Substitutions in a two-helix minibinder against a periplasmic heavy metal sensor, one mutant at a time

The target is a periplasmic heavy metal sensor from Pseudomonadota, and the sequence shown may be one domain of it.

Target sequence: MKPWIKKTLMGIFGASIAVGGLTACSSSNHHHRGPMSAEKMAEVRGKVVERVSSKLDLNEAQKAKLNVLADKMEAQRTAFVGKTADPRAEMQAIVAGEKFDRARAQTLLDEKTRAVQTSSPEVINALADFYDSLNPEQQHKVRELMQRRKGWMARG

Starting binder, 66 residues: DESPERVARVIAAVTIEIEILAGVLELIIDDDDDDDDEDEVDGIEYAIKQMEDGASFITEIPSYLK

In silico complex, binder last:
Amino acid sequence: MKPWIKKTLMGIFGASIAVGGLTACSSSNHHHRGPMSAEKMAEVRGKVVERVSSKLDLNEAQKAKLNVLADKMEAQRTAFVGKTADPRAEMQAIVAGEKFDRARAQTLLDEKTRAVQTSSPEVINALADFYDSLNPEQQHKVRELMQRRKGWMARG
Amino acid sequence: DESPERVARVIAAVTIEIEILAGVLELIIDDDDDDDDEDEVDGIEYAIKQMEDGASFITEIPSYLK
């Protein structure tokens, strides 16, 4: 495994929280540096689905289920993040006055938790539908990938 | 009540999506020529960062409400 994948995984809470907005700004990419718009993310999602489909030897029906899973995951992320991708702005609004705005904080917390609670069953169902559509050889490839990671999600 | 248990369940769900994205990232990087994957890698890393930032936010808020 490449070392920087481990850094990304290790940074799920710690590095991202600690360096919120202070992440190294230099990008070494040679491509256009447009913002990550909804349209760009959709185009990239299509490329990812094609690559996963190739790696797992998916047929068209299985690929369609993978696309549904990708759609549900993107919908969950969008609903969870909301209209602004900057949590510092959300926190700044809570502390903009002389007192901590408890009502605003509770409303934002409830909105984000409801967004995930509403979307989580759809993601899980789409993941299950996709996995169940795989034949034994394809399922073996998925298990092999999971074993190489050794950091797969614990079932709840 | 609505904060601790609800937040924990939400963090678990967010972690599931992060782990799926991280697994896909590993699949793309490990097996292909690195030259053609930059857009896919950037998009996945951006999505992971968004989920991580949101998780940090909802973890922080309950500490201020108690």
């Amino acid at each position: 495994m490449k070392p920087w994948i481990k850094k990304t995984l290790m940074g799920i809470f710690g590095a991202s929280i600690a360096v919120g907005g202070l992440t190294a700004c230099s990008s070494s990419n040679h491509h256009h540096r447009g913002p990550m718009s909804a349209e760009k993310m959709a185009e990239v999602r299509g490329k990812v689905v094609e690559r996963v489909s190739s790696k797992l030897d998916l047929n068209e029906a299985q690929k369609a289920k993978l696309n549904v899973l990708a759609d549900k995951m993107e919908a969950q992320r969008t609903a969870f993040v909301g209209k602004t991708a900057d949590p510092r702005a959300e926190m700044q609004a809570i502390v903009a006055g002389e007192k901590f705005d408890r009502a605003r904080a509770q409303t934002l917390l409830d909105e984000k938790t409801r967004a995930v609670q509403t979307s989580s069953p759809e993601v899980i169902n789409a993941l299950a539908d996709f996995y169940d559509s795989l034949n034994p050889e394809q399922q073996h490839k998925v298990r092999e990938l999971m074993q190489r990671r050794k950091g797969w999600m614990a079932r709840g | 009540d609505e904060s601790p248990e609800r937040v924990a369940r939400v963090i678990a769900a967010v972690t599931i999506e992060i782990e799926i994205l991280a697994g896909v990232l590993e699949l793309i990087i490990d097996d292909d020529d690195d030259d053609d994957d930059e857009d896919e890698v950037d998009g996945i890393e951006y999505a992971i960062k968004q989920m991580e930032d949101g998780a940090s936010f909802i973890t922080e808020i309950p500490s201020y409400l108690k």

Every structure here is a computed model, and every shift in binding is a computational prediction that no measurement has confirmed, so whether any of these designs really binds is unknown.

Flagging D39F, tested on the starting design, which is the first incumbent: probably far looser binding. D39 is in the binder's second helix, where it forms salt bridges with the target's K40 and K47. With F39 the model no longer places the binder reliably. A plausible reason is charge: phenylalanine is neutral and can't pair with two lysines. The starting design remains the incumbent.

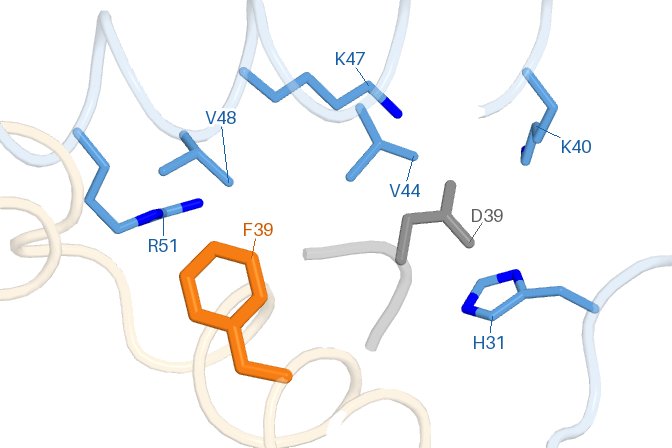
Close-up of D39F laid onto the earlier design's pose, with the old side chain gray, the new one orange and target residues including K40, K47 and R51 blue. Each close-up shows one of several predicted models, with close polar atoms joined by dashes; the description keeps to bonds found in a majority of the models.

Next is a double mutant, R9E plus L27R, both in the first helix. The binder is likely far looser than the incumbent, which stays. R9 only grazes the target's Q117, while L27 rests against V52 and K55 of the target. Neither new side chain gets a dependable position in the model. Arginine at 27 would put a positive charge beside the target's K55, which may hurt, but the two substitutions came together and can't be separated.

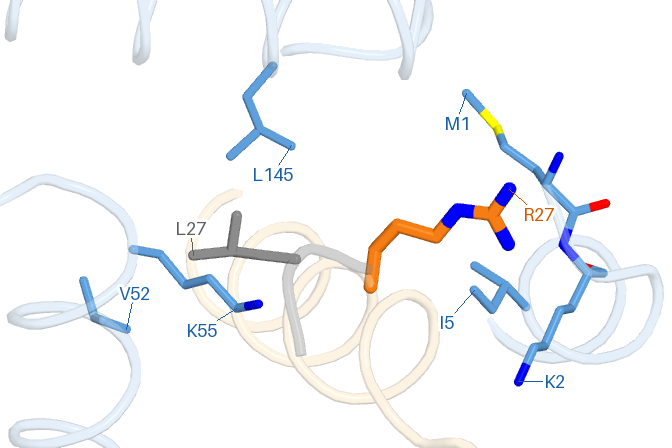
Close-up of L27R laid onto the earlier design's pose, with target residues including V52, K55 and L145.

For I16V, the predicted affinity flag is flat: about the same as the incumbent, which is kept. I16 is in the first helix and has no lasting contact with the target. V16 just brushes the target's L127, the modelled pose moves somewhat, and the binder's Y46 now leans on the target's P35. Valine is only slightly smaller than isoleucine and just as greasy, which probably explains the small effect.

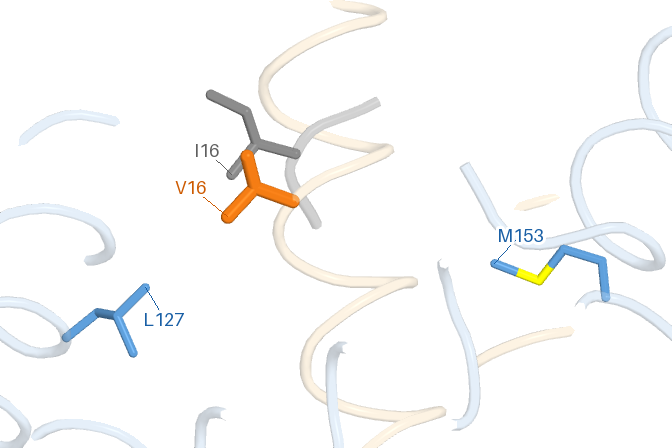
Close-up of I16V, with the target's L127 and M153.

The E17K form of the binder is predicted to grip the target far less tightly, so it is dropped. E17, on the first helix, lies against the target's M73 and hydrogen-bonds to Q76. With lysine there, the predicted complex loses its well-defined arrangement. The likely problem is the positive charge, since the target's R77 is close by.

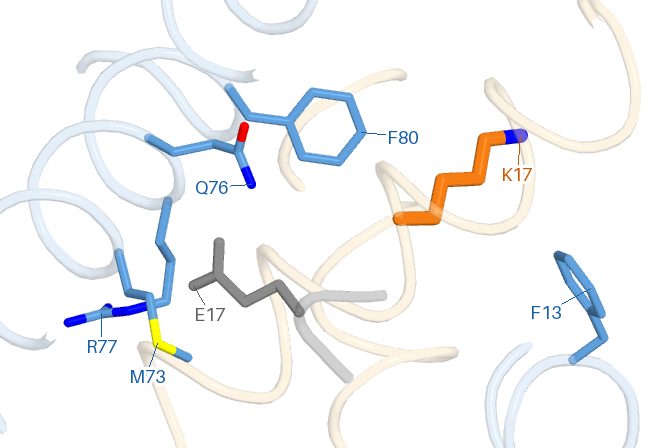
Close-up of E17K laid onto the earlier design's pose, with target residues including M73, Q76 and R77.

Flagging E17Y with I58F: probably far looser than the incumbent, which doesn't change. E17 has the M73 and Q76 contacts just described. I58, in the second helix, sits against the target's F80, L109 and K112. The model finds no trustworthy placement for either new side chain. Both are bulkier than what they replace, so crowding is a fair guess, but nothing here says which substitution does the damage.

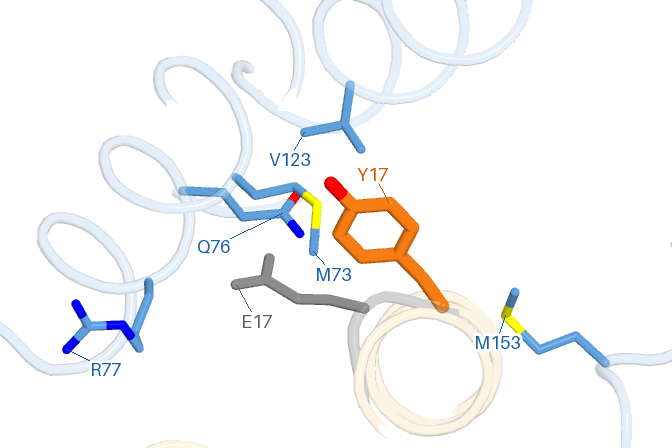
Close-up of E17Y laid onto the earlier design's pose, with target residues including M73, Q76 and R77.

With V41D, the binder is likely far looser than the incumbent, which stands. This one is harder to read. V41 is in the second helix and has no steady contact with the target, yet the mutant loses any reliable predicted pose. The contacts don't explain that. One possibility is that a charged side chain in place of a greasy one upsets the binder itself rather than the interface.

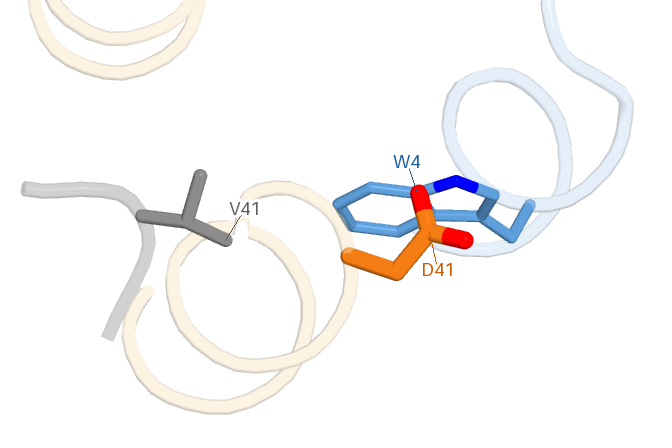
Close-up of V41D laid onto the earlier design's pose, with the target's W4.

E45L gets a flat flag for predicted affinity: about level with the incumbent, which is retained. E45 is in the second helix and makes no lasting contact with the target, and L45 makes none either. Swapping an acid for a greasy side chain is a big chemical change, but it probably matters little where the target isn't in steady reach.

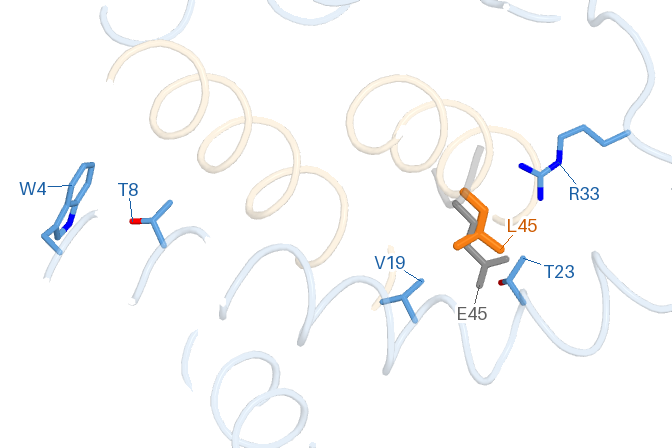
Close-up of E45L, with target residues including W4, T8 and R33.

The E26P plus I28Y form is predicted to hold the target far less tightly, and the incumbent carries on. Both positions are in the first helix. E26 lies against the target's R149, and I28 against V48 and R51. In the mutant, neither contact can be placed with any certainty. Proline tends to disrupt helices, so E26P is a natural suspect, but I28Y changed at the same time and can't be cleared.

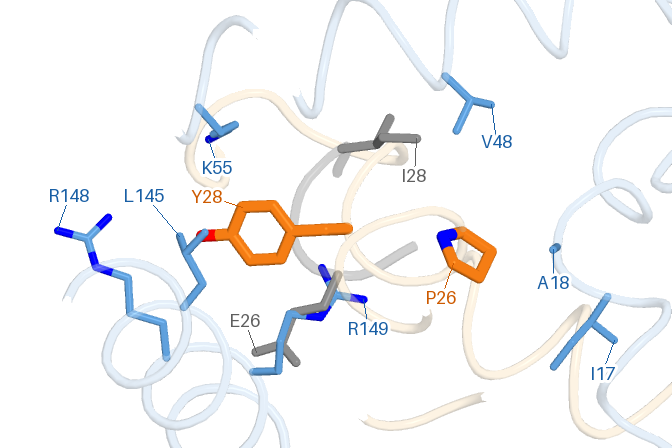
Close-up of E26P and I28Y, with target residues including V48, K55, L145 and R149.

Flagging A47Q: probably indistinguishable from the incumbent, so no change is carried forward. A47, in the second helix, touches the target's R77. The longer Q47 keeps that contact and adds M41, while the binder's A22 picks up R149. In exchange, the salt bridge from the binder's R6 to the target's D110 disappears, as does the contact between I61 and A105. The gains and losses may roughly cancel.

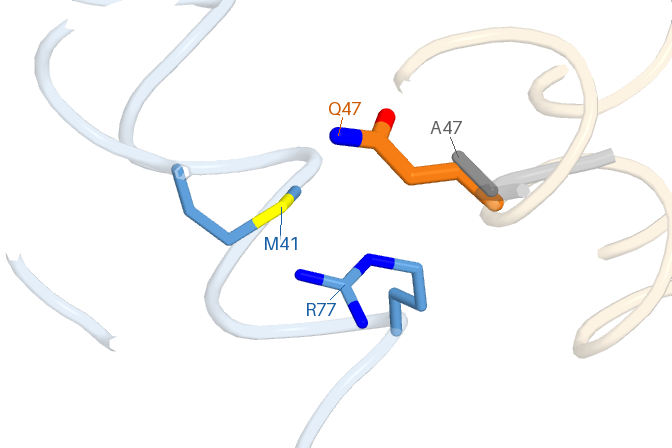
Close-up of A47Q, with the target's M41 and R77.

For E26L, the binder is likely far looser than the incumbent, which remains in place. This is a single substitution, so the effect belongs to position 26. The glutamate rests against the target's R149, and once it becomes leucine the model can't settle on a pose. Leucine is a good helix former, but it has no negative charge to offer an arginine, and that is the likeliest reason.

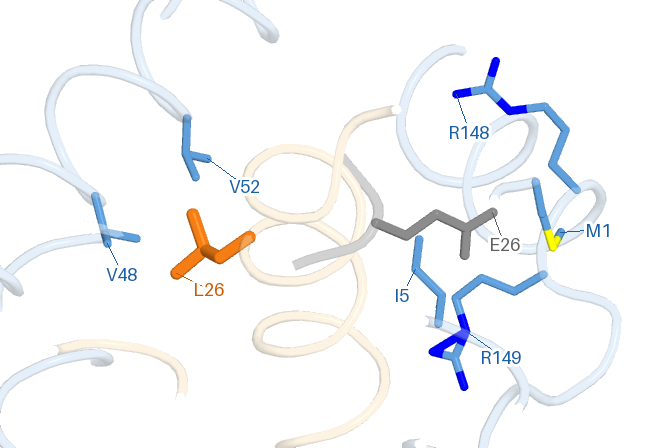
Close-up of E26L laid onto the earlier design's pose, with target residues including V52, R148 and R149.

L25T with E26V gets a steep down flag for predicted affinity, and the incumbent holds. L25, in the first helix, has no steady target contact, while E26 is the residue against R149. Again the modelled complex falls apart. V26 lacks the negative charge just as L26 did, so the same explanation fits, though L25T may contribute too.

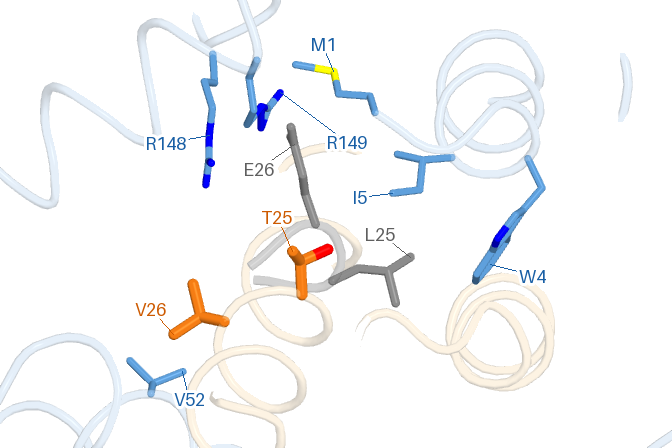
Close-up of L25T and E26V laid onto the earlier design's pose, with target residues including V52, R148 and R149.

The Y46V plus L65I form is predicted to grip the target about as tightly as the incumbent, which is kept. Both are in the second helix. Y46 grazes the target's M41, and V46 grazes G34 instead. L65 sits on R102 and Q106, and I65 sits on A105 and Q106. Elsewhere, A22 gains R149, while R6 loses its salt bridge to D110 and F57 loses P87. Position 65 stays greasy and similar in size, which probably limits the effect.

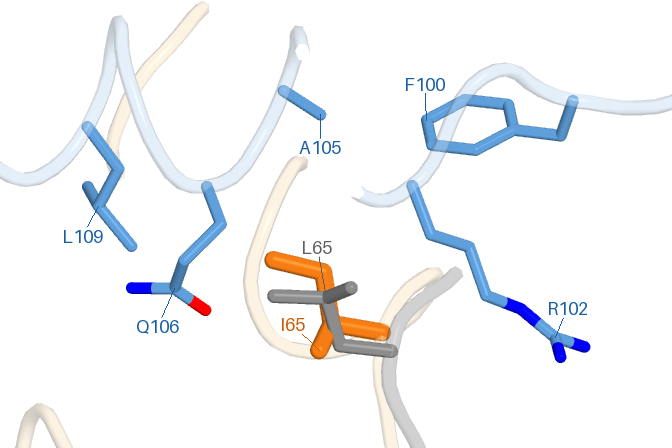
Close-up of L65I, with target residues including R102, A105 and Q106.

Flagging G54Q: probably tighter than the incumbent, so this mutant takes over that role. G54 is in the second helix and, with no side chain, only skims the target's F80. Q54 lies against F80 and V81, and its side chain hydrogen-bonds to the backbone of T84 and to K112. The pose shifts as well, bringing the binder's V10 onto Q117 and L65 onto F100. A long polar side chain seems to suit this spot, where greasy surface sits beside polar groups.

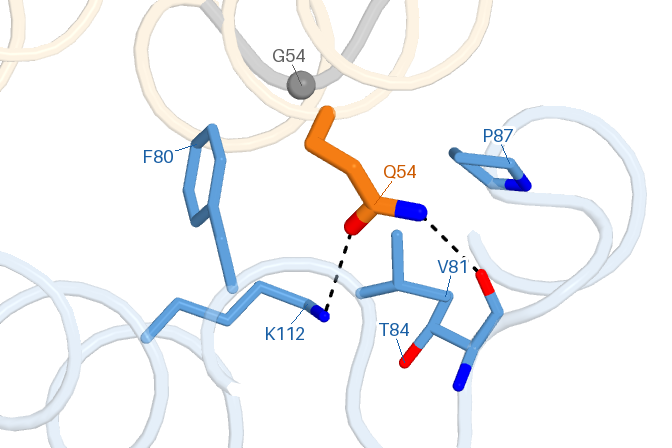
Close-up of G54Q, with target residues including F80, V81, T84 and K112.

Working from that design, Q54F plus I61L makes a binder likely looser than the incumbent, so G54Q stays in front. F54 actually touches more of the target: F80, V81, A85, D86, P87, E90 and K112. But both hydrogen bonds made by Q54 are gone, and phenylalanine can't replace them with its nonpolar ring. L61 keeps L109 but loses A105, and R6 and V10 both come away from Q117. The lost hydrogen bonds may be the cause, but I61L isn't ruled out.

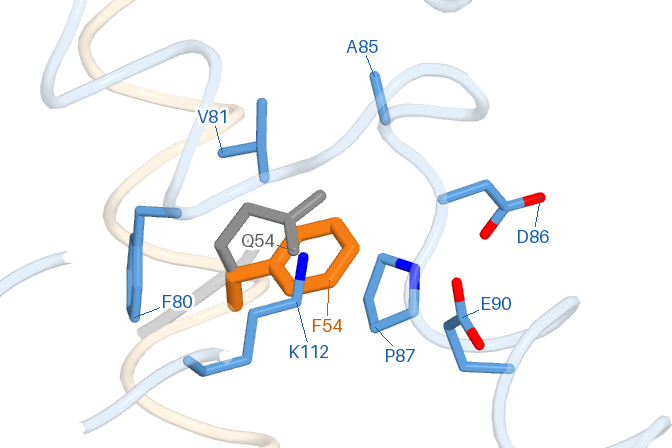
Close-up of Q54F, with target residues including F80, V81, P87 and K112.

A22R plus E60S gets an up flag for predicted affinity, and the pair joins G54Q in the new incumbent. The contacts don't account for it. A22, in the first helix, has no steady target contact, and neither does R22. E60, in the second, skims the target's M91, and so does S60. Elsewhere, E26 gains L145, while Q50 and L65 lose their contacts with R77 and F100. The credit can't be divided between the two.

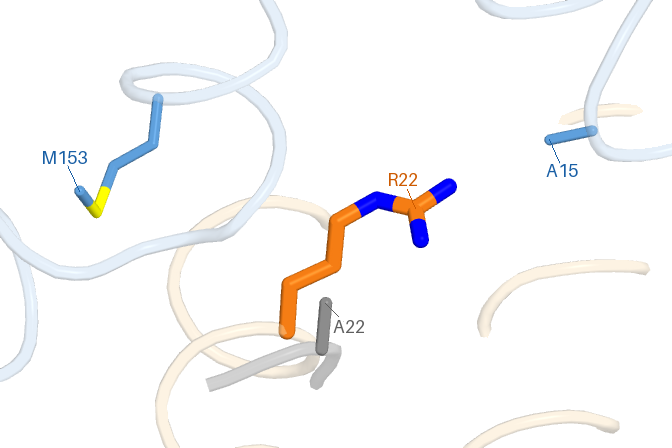
Close-up of A22R, with the target's A15 and M153.

The E17Q form is predicted to grip the target just as tightly as the incumbent, which stays unchanged. Q17 keeps E17's contact with M73 and its hydrogen bond to Q76, and its side chain adds another to the backbone of M73. L65 also picks up Q106. Glutamine is close to glutamate in size and still polar, so the negative charge itself seems dispensable here.

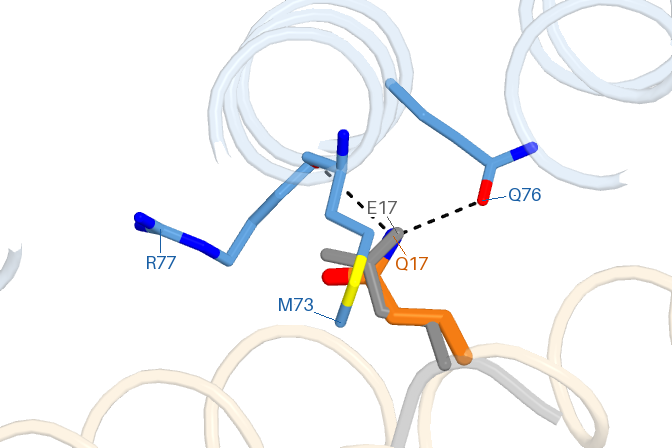
Close-up of E17Q, with the target's M73, Q76 and R77.

Flagging D37N with L65R: probably on par with the incumbent, which is kept. Both are in the second helix. D37 and N37 alike graze the target's R51. L65 makes a hydrogen bond to R102 through its own backbone, and R65 has no steady target contact. I16 also loses I124. Since the bond at 65 never relied on the leucine side chain, and it goes without visible cost, this end of the binder looks lightly loaded.

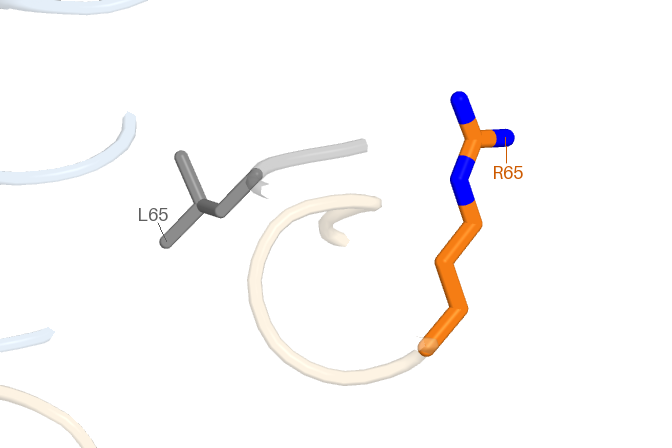
Close-up of L65R with the old binder laid onto the new pose, where no target residue is close enough to be drawn.

The best design overall is therefore the starting binder plus G54Q, A22R and E60S, predicted to bind far better than the start: DESPERVARVIAAVTIEIEILRGVLELIIDDDDDDDDEDEVDGIEYAIKQMEDQASFITSIPSYLK

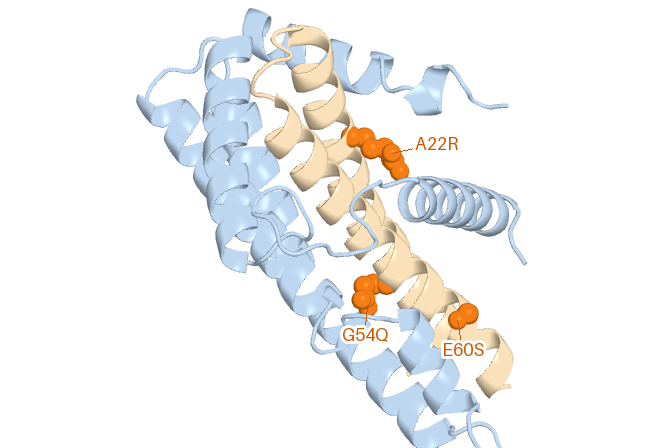
The whole final complex, with the target pale blue, the binder pale orange and the side chains that differ from the start shown as orange spheres.

So what does this target want from a binder? The predictions favor a greasy stripe along the first helix, with V10, V14, I20, L21, L27 and I28 lying against target residues such as V116, M73, L127, V52 and V48. On the second helix, F57, I58 and I61 do the same job around M91, L108 and L109. Most of these positions are read from contacts alone; the few that were changed changed alongside others.

Around that stripe the target is rich in lysine and arginine, and the models meet it with acids: D39 against K40 and K47, E40 against R51, D31 against R51 and K55, and E19 against R149. Keep the acid at 39, where phenylalanine is predicted to be very costly. Keep it at 26 too, where leucine alone looks just as damaging. At 17, glutamate or glutamine should serve, but lysine should not.

At 54, the models favor a long polar side chain that can hydrogen-bond while lying on F80 and V81. The weaker result with phenylalanine suggests that more contact is no substitute, though I61L came with it. Positions 16, 45, 47 and 65 look forgiving of the changes tried. Avoid a charge at 41, even though that residue has no steady contact with the target, and be wary of proline within the first helix. A22R with E60S is worth keeping as a pair, for reasons the contacts don't show.